# Mutating a minibinder against a bacterial GIY-YIG nuclease family protein

The binder covered a surface made of strands, the loops beside them and a small part of a helix on the target, a bacterial GIY-YIG nuclease family protein. Nothing was measured in the lab: every structure and effect described here was computed.

Target sequence: MEVRYELETGWPVNSTLQQRISAYIRSDRAKKFKVGITNNPERRASSYDTQCAIQRATKYDEMIVVYQTQSKRNLDQMERFLIEYYDGNSDNINNGGGGPKGDPPYFLYVVRRRLCR

Starting binder, a 93-residue minibinder: MKELTPEERRKALRQLERSLSYLIRLEKHQARQRGEPYSDEEFLRRAKKPVANIVPEIFQEMGLYDEEVLQRYLEEIARNFPAIYRRVYRAEQ

Predicted structure:
């Protein structure tokens, strides 16, 4: 899976990150997507690749890393907002107990399956 | 005058360096999108704002709330930034 960095920093309002993610997952750009958090984007991307190999399907082909912060609190509230906002449209199943457990920095990402063009 | 302990300095610098490695990856991607070779000078210019956002977050997570200490540390980072960057960039290669 390709990992692409488009990092925002600081304390953006939730709608700033939502608007950026929505541009990547428009129905004319992506078939499927999931929002998540991690302290290691490339390791998380490899974990998705392993899951796809086990299931014999390529589910996602790109990770876009959109926000970097030292604050787990800021990250957790943003993830909750985004999972709620995209409920019913994303592959997220609201099992939000999987936040990063290691050292900062922490990241918000979207994984998507791109439409061929 | 309150100062960071050696342990606090080491911890804050470690967190800044880890954060910088990802800002370098961002600049590599953006330079490629612009059709340009990666430039140390462009990174140093573009990193000023992200560093100004990240260092206060590092202090907050360490429980350090003294504004004067924060500002002195930011000045120290600004003076030393090329050397800090070079160390992180070398490790990213």
């Amino acid at each position: 899976m390709e990992v692409r960095y488009e990092l925002e920093t600081g304390w953006p309002v939730n709608s700033t990150l939502q608007q950026r993610i929505s541009a990547y997952i428009r129905s004319d750009r992506a078939k499927k997507f999931k929002v998540g958090i991690t302290n290691n984007p490339e390791r998380r991307a490899s974990s998705y690749d392993t899951q796809c190999a086990i299931q014999r399907a390529t589910k996602y082909d790109e990770m876009i890393v959109v926000y970097q912060t030292q604050s787990k609190r800021n990250l957790d509230q943003m993830e909750r907002f985004l999972i709620e906002y995209y409920d019913g449209n994303s592959d997220n199943i609201n099992n939000g107990g999987g936040g990063p457990k290691g050292d900062p920095p922490y990241f918000l990402y979207v994984v998507r399956r791109r439409l061929c063009r | 005058m309150k100062e960071l302990t050696p342990e606090e300095r080491r911890k804050a610098l470690r967190q800044l360096e880890r954060s910088l490695s990802y800002l370098i990856r961002l600049e590599k991607h953006q330079a490629r999108q612009r059709g340009e070779p990666y430039s140390d000078e462009e990174f140093l210019r573009r990193a000023k704002k992200p560093v100004a956002n990240i260092v206060p977050e590092i202090f907050q997570e360490m429980g350090l709330y003294d504004e004067e200490v924060l500002q002195r540390y930011l000045e120290e980072i600004a003076r030393n930034f090329p050397a800090i960057y070079r160390r992180v960039y070398r490790a990213e290669q």

Two binder helices formed the interface. Helix 1 lay over the target's R4 to L7, P41, E42, Q70, D103 to P105 and F107. Helix 2 met the target's T9 to W11 and T69 to S71. Each mutant was compared with the parent, the best design up to that point. All mutations were in the binder.

## 1. S19W

The S19W mutant was predicted to bind the target far worse. In the parent, S19 on helix 1 hydrogen-bonded to the target's Q70, whereas the mutant could not be placed reliably on the target. Tryptophan removed the hydroxyl and added a large ring system, probably more than this spot could hold. It was not kept.

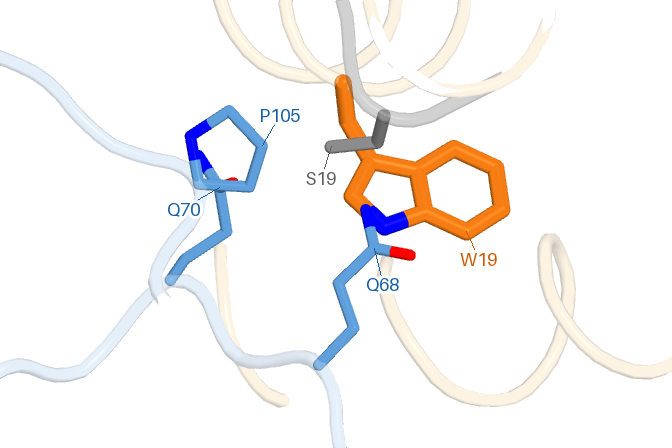
S19W beside the target's Q68, Q70 and P105, with the old side chain in gray, the new one in orange and target residues in blue. These views use one predicted model apiece and draw its polar contacts as dashes; the text counts only contacts that most of the models share.

## 2. N53T

In the prediction, N53T appeared to compromise binding. N53 on helix 2 had hydrogen-bonded to the target's T9 and rested against T9 and G10. Threonine lay against G10 and W11 instead and lost the hydrogen bond, perhaps because its hydroxyl has less reach than the amide. The binder's R18 gained a contact with target P105, but the parent stayed ahead.

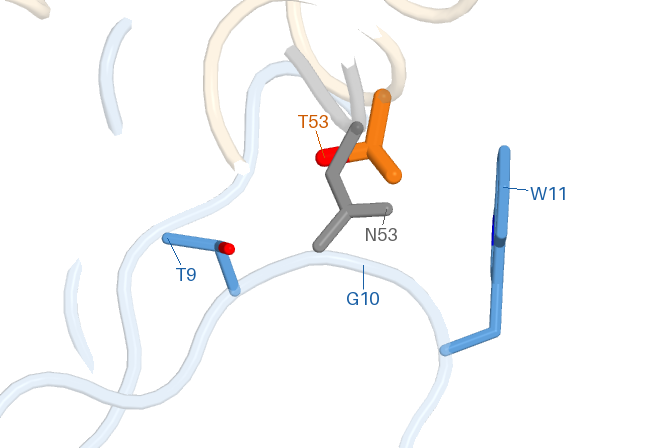
N53T with the target's T9, G10 and W11.

## 3. S19Q

For S19Q, the predicted outcome was a large loss of affinity. Serine's hydrogen bond to the target's Q70 gave way to a complex with no dependable arrangement. Glutamine can also form hydrogen bonds, so polarity alone was evidently insufficient. Taken with the tryptophan mutant, this suggested a position with room for only a small side chain, and serine stayed.

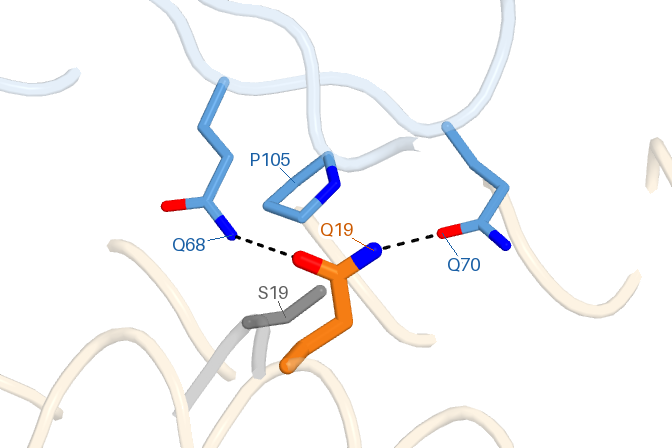
S19Q with the target's Q68, Q70 and P105.

## 4. E57M and I58H

In the mutant combining E57M and I58H, the modelled interaction was greatly weakened. On helix 2, E57 had hydrogen-bonded to the target's T69 and the backbone of Q70, while lying against both residues and W11. I58 had also touched Q70. The mutant's position on the target was uncertain. Methionine cannot reproduce a carboxylate's hydrogen bonds, and histidine changes both the shape and polarity of position 58, so either could have been responsible. Neither was kept.

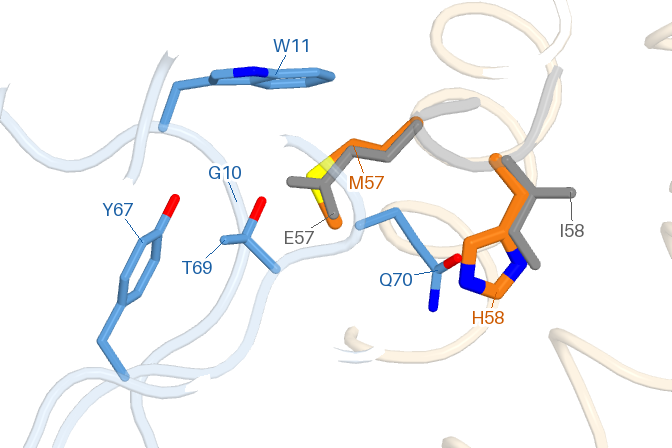
E57M and I58H laid onto the parent's pose, with the target's G10, W11, Y67, T69 and Q70.

## 5. E61L

Once E61L was introduced, the predicted interaction weakened sharply. E61 on helix 2 had rested against the target's Q70 and S71, and with leucine no convincing complex emerged. A purely hydrophobic side chain may have been a poor neighbour for these two polar loop residues. The parent was retained.

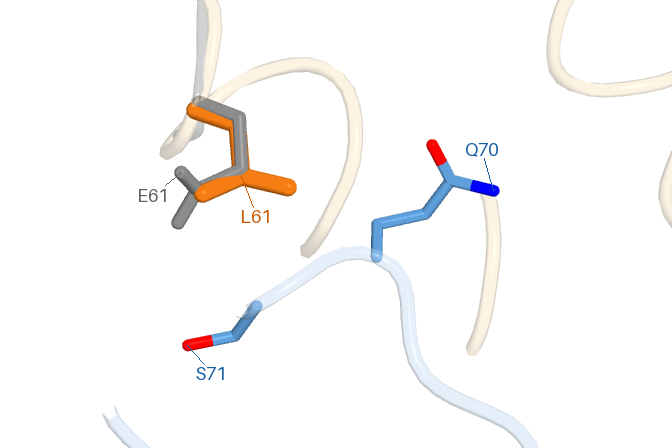
E61L laid onto the parent's pose, with the target's Q70 and S71.

## 6. H29Q

The H29Q mutant was predicted to bind the target better. H29 on helix 1 had touched the target's R4 and hydrogen-bonded to R4 and E6. Glutamine gave up those bonds, lay along R4 and Y5, and hydrogen-bonded to the Y5 backbone. Its flexible amide may have suited the strand's backbone better than a rigid ring could. Elsewhere, the binder's R18 gained a contact with target P105. This mutant became the parent.

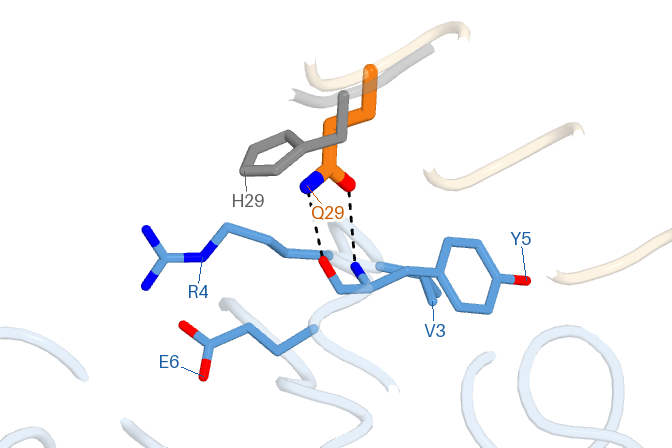
H29Q with the target's V3, R4, Y5 and E6.

## 7. R18H and S19Q

By the calculation, R18H with S19Q appeared to compromise binding severely. On helix 1, R18 had formed a salt bridge with the target's D103, hydrogen-bonded to the P104 backbone and touched P105, while S19 had bonded to Q70. No trustworthy binding mode was found for the mutant. S19Q alone had done similar damage in the earlier parent, so the result said little about histidine at 18. Both mutations were dropped.

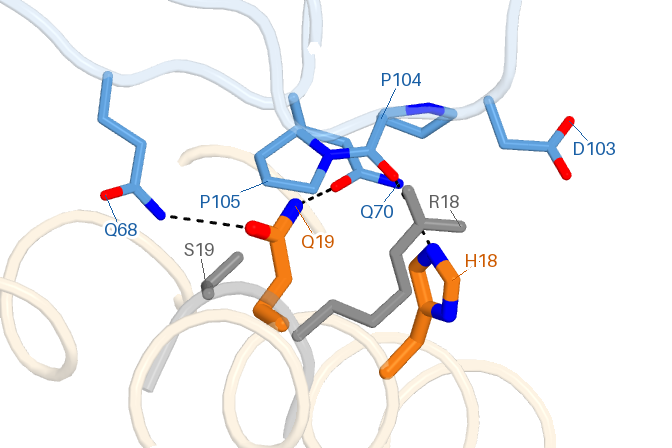
R18H and S19Q with the target's Q68, Q70, D103, P104 and P105.

## 8. E61K

The computed outcome for E61K was a large loss of affinity. E61 had lain against the target's Q70, but lysine touched P104 instead. The binder's S19 gained hydrogen bonds to target Q68, and its L26 lost contact with E6 and L7. Changes that far away suggested that the binder had shifted, possibly because a positive charge was unwelcome near the target's K72. Glutamate stayed.

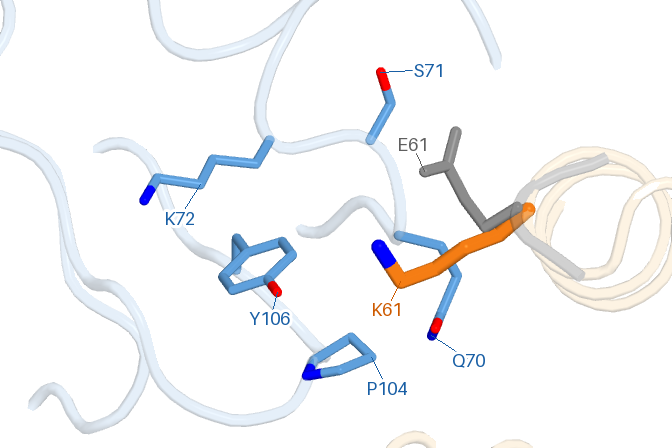
E61K with the target's Q70, S71, K72, P104 and Y106.

## 9. R18A

In the R18A mutant, the predicted interaction was essentially preserved. Alanine lost arginine's salt bridge to the target's D103 and its hydrogen bond to the P104 backbone, and only grazed P105. Other contacts moved: the binder's Q15 and I54 engaged target Q70 and S19 bonded to the Q68 backbone, while L26 left target E6 and E61 left Q70. The salt bridge thus seemed dispensable, perhaps because the new contacts compensated. With no clear gain, the parent was unchanged.

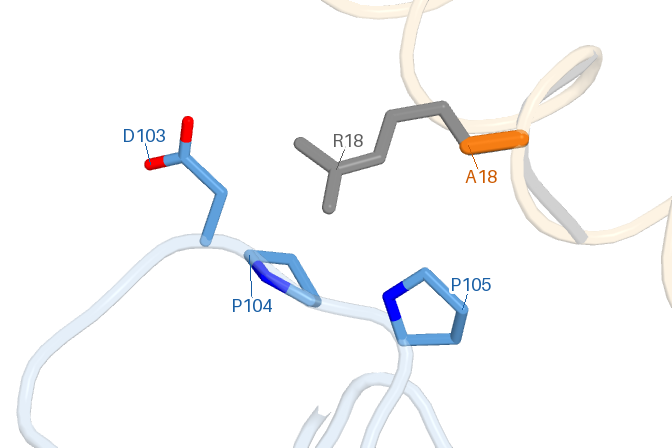
R18A with the target's D103, P104 and P105.

## 10. E57K

With E57K in place, the modelled interaction weakened greatly. E57 had touched the target's T69 and Q70, hydrogen-bonding to T69 and the Q70 backbone, and the lysine mutant had no well-defined position. Like methionine, lysine lacks the oxygen acceptors that probably anchored helix 2 here. This single mutation implicated position 57 directly and was not kept.

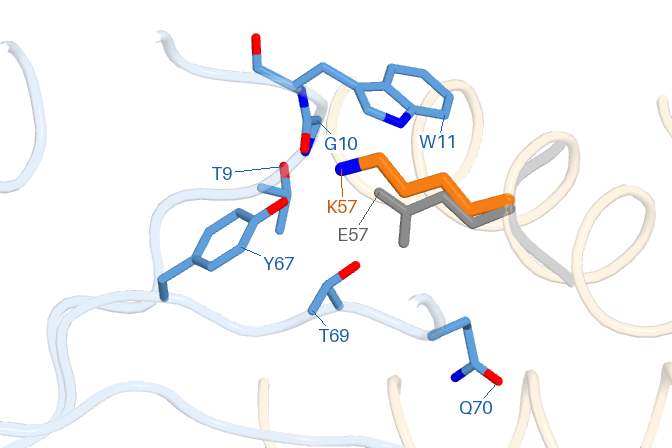
E57K laid onto the parent's pose, with the target's T9, G10, W11, Y67, T69 and Q70.

## 11. M1S and Q33S

The mutant carrying M1S and Q33S was predicted to bind about equally well. Position 1, in the binder's terminal loop, had no lasting target contact with either side chain. Q33 on helix 1 had only brushed the target's R4, and serine lost that contact. Both positions seemed peripheral, and the parent was retained.

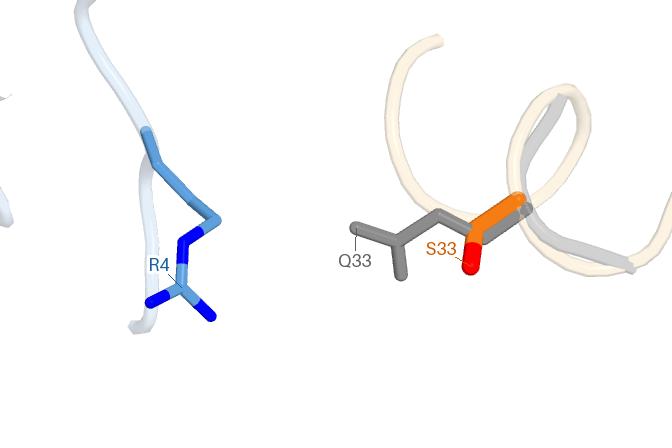
Q33S with the target's R4.

## 12. P50N and E61P

In the model, P50N with E61P appeared to compromise binding. On helix 2, P50 had just reached the target's T9, whereas asparagine lay against it and formed a hydrogen bond. Proline at 61 lost glutamate's contact with target Q70. The binder's S19 gained a bond to the Q68 backbone, but L26 lost target E6 and E57 no longer rested against T69. Proline may have distorted the helix and outweighed the new bond at 50, although the two effects could not be separated. Neither mutation was carried forward.

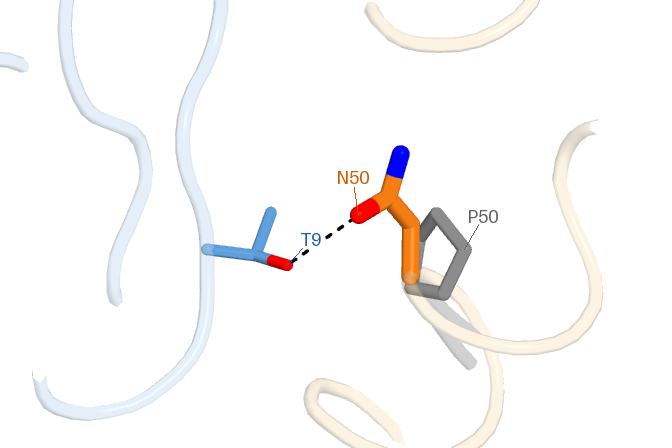
P50N with the target's T9.

## 13. L23Y and Q29E

For L23Y with Q29E, the predicted outcome was a large loss of affinity. On helix 1, L23 had lightly touched the target's L7 and Q68, and Q29 had lain along R4 and Y5, bonded to the Y5 backbone. The mutant could not be positioned with confidence. Tyrosine may have crowded the interface, or glutamate may have failed because it lacks the amide's hydrogen-bond donor and brings a negative charge near target E6. The pair was discarded with the cause unresolved.

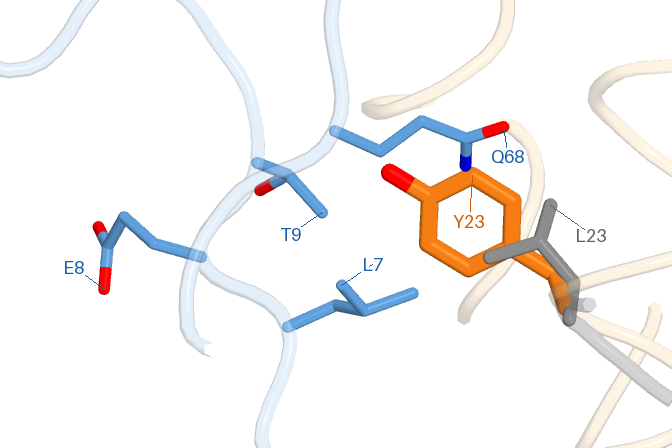
L23Y with the target's L7, E8, T9 and Q68.

## 14. Q15V and R25N

In the mutant with Q15V and R25N, the computed interaction was much weakened. Q15 on helix 1 had rested against the target's P104. Farther along, R25 had lain against Y5 and formed a salt bridge with E42. No reliable complex remained. Both replacements shortened the side chain and asparagine also removed the charge, so either could have mattered. The parent was kept.

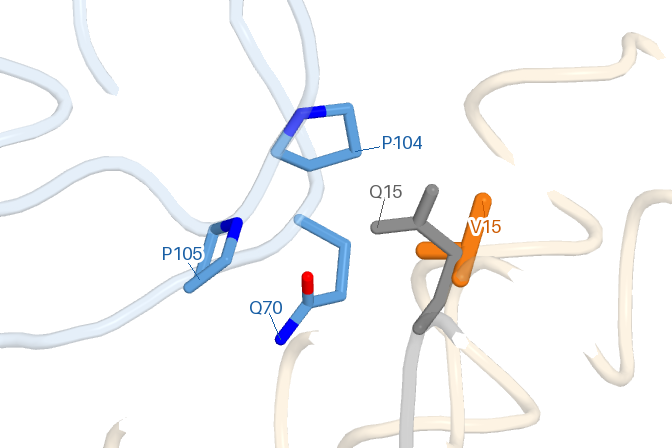
Q15V with the target's Q70, P104 and P105.

## 15. P56R and M62R

Once P56R and M62R were introduced, the predicted interaction strengthened. Neither helix 2 position had made a consistent target contact. R56 now lay against the target's W11, while R62 still made none. On helix 1, Q15 gained a hydrogen bond to target Q70 and S19 touched P105, whereas R18 lost its D103 salt bridge and P105 contact, and L26 lost E6.

Arginine pairs well with aromatic rings, and removing a proline may have steadied the helix. That made P56R the more plausible contributor, but neither mutation was tested alone. Both were carried into the new parent.

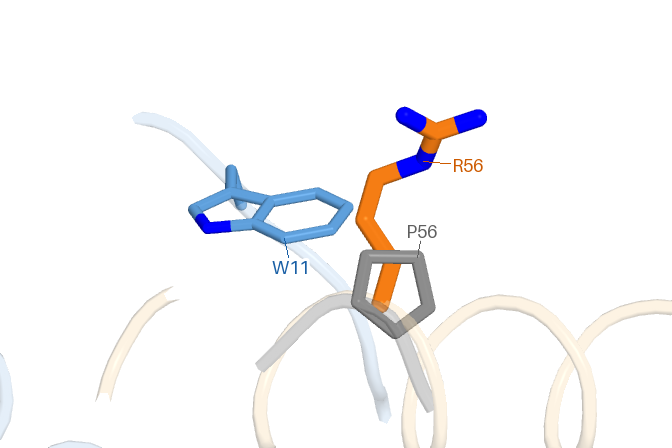
P56R with the target's W11.

## 16. E57K

Made in this parent, the E57K mutant was predicted to bind far worse. E57 had lain against the target's W11, T69 and Q70, with its hydrogen bonds to T69 and the Q70 backbone intact. Lysine again left the binder without a credible placement. The new W11 contact at 56 apparently could not substitute for the carboxylate, and glutamate stayed.

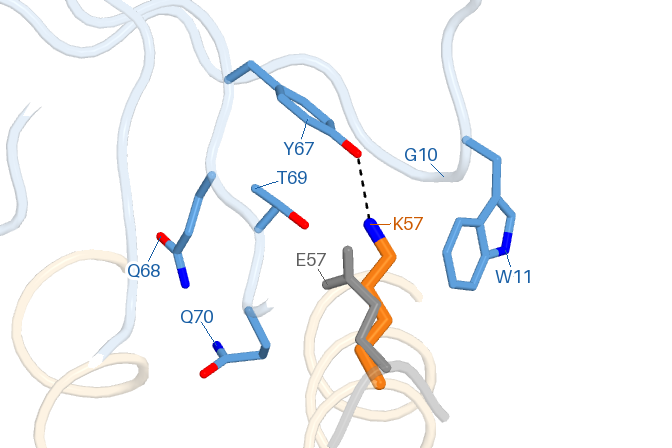
E57K with the target's G10, W11, Y67, Q68, T69 and Q70.

## 17. E61Q

In the prediction, E61Q appeared to be neutral. E61 had touched the target's S71 in this parent, while glutamine lay against Q70 and hydrogen-bonded to its backbone. The negative charge therefore seemed unnecessary. Set beside leucine, lysine and proline in earlier parents, this suggested that a polar side chain of glutamate's size, without positive charge, sufficed. The parent was retained.

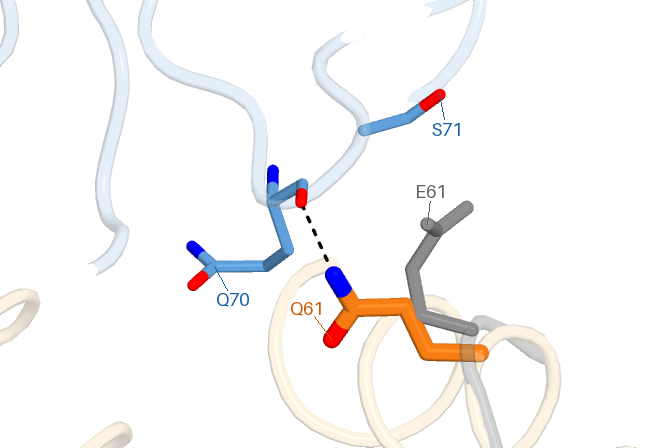
E61Q with the target's Q70 and S71.

## The final design

The best design was the mutant from step 15, carrying H29Q, P56R and M62R. It was predicted to bind better than the starting design, with a confidently modelled interface.

Final sequence: MKELTPEERRKALRQLERSLSYLIRLEKQQARQRGEPYSDEEFLRRAKKPVANIVREIFQERGLYDEEVLQRYLEEIARNFPAIYRRVYRAEQ

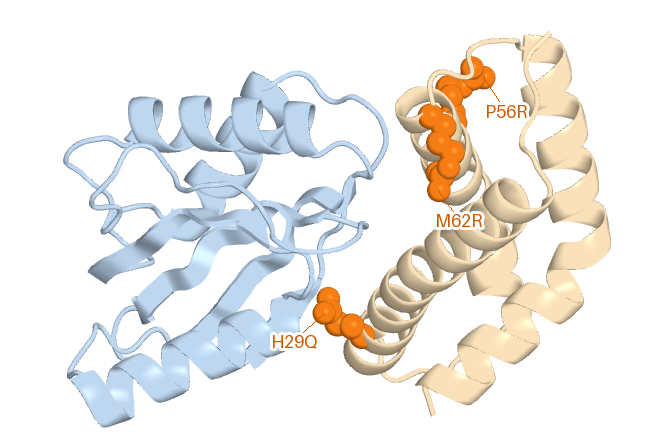
The whole final complex, with the target in pale blue, the binder in pale orange and the side chains that differ from the start as orange spheres.

## What this target wants from a binder

The predictions favored a close polar fit around the target's T69 to S71: a small serine at binder position 19, glutamate at 57, and glutamate or glutamine at 61. They also favored amides at two other sites, asparagine at 53 for target T9 and glutamine at 29 for the Y5 backbone. Arginine at 56, against target W11, was favored in combination with arginine at 62.

The binder's Y22, R25 and L26 covered target Y5, with Y22 also reaching P41, P105 and F107, and R25 pairing with E42. None was mutated alone, so their individual importance remained open. The salt bridge from R18 to target D103 looked expendable, and positions 1 and 33 tolerated serine.

The predictions argued against larger side chains at 19, threonine at 53, loss of the carboxylate at 57, and leucine, lysine or, less certainly, proline at 61.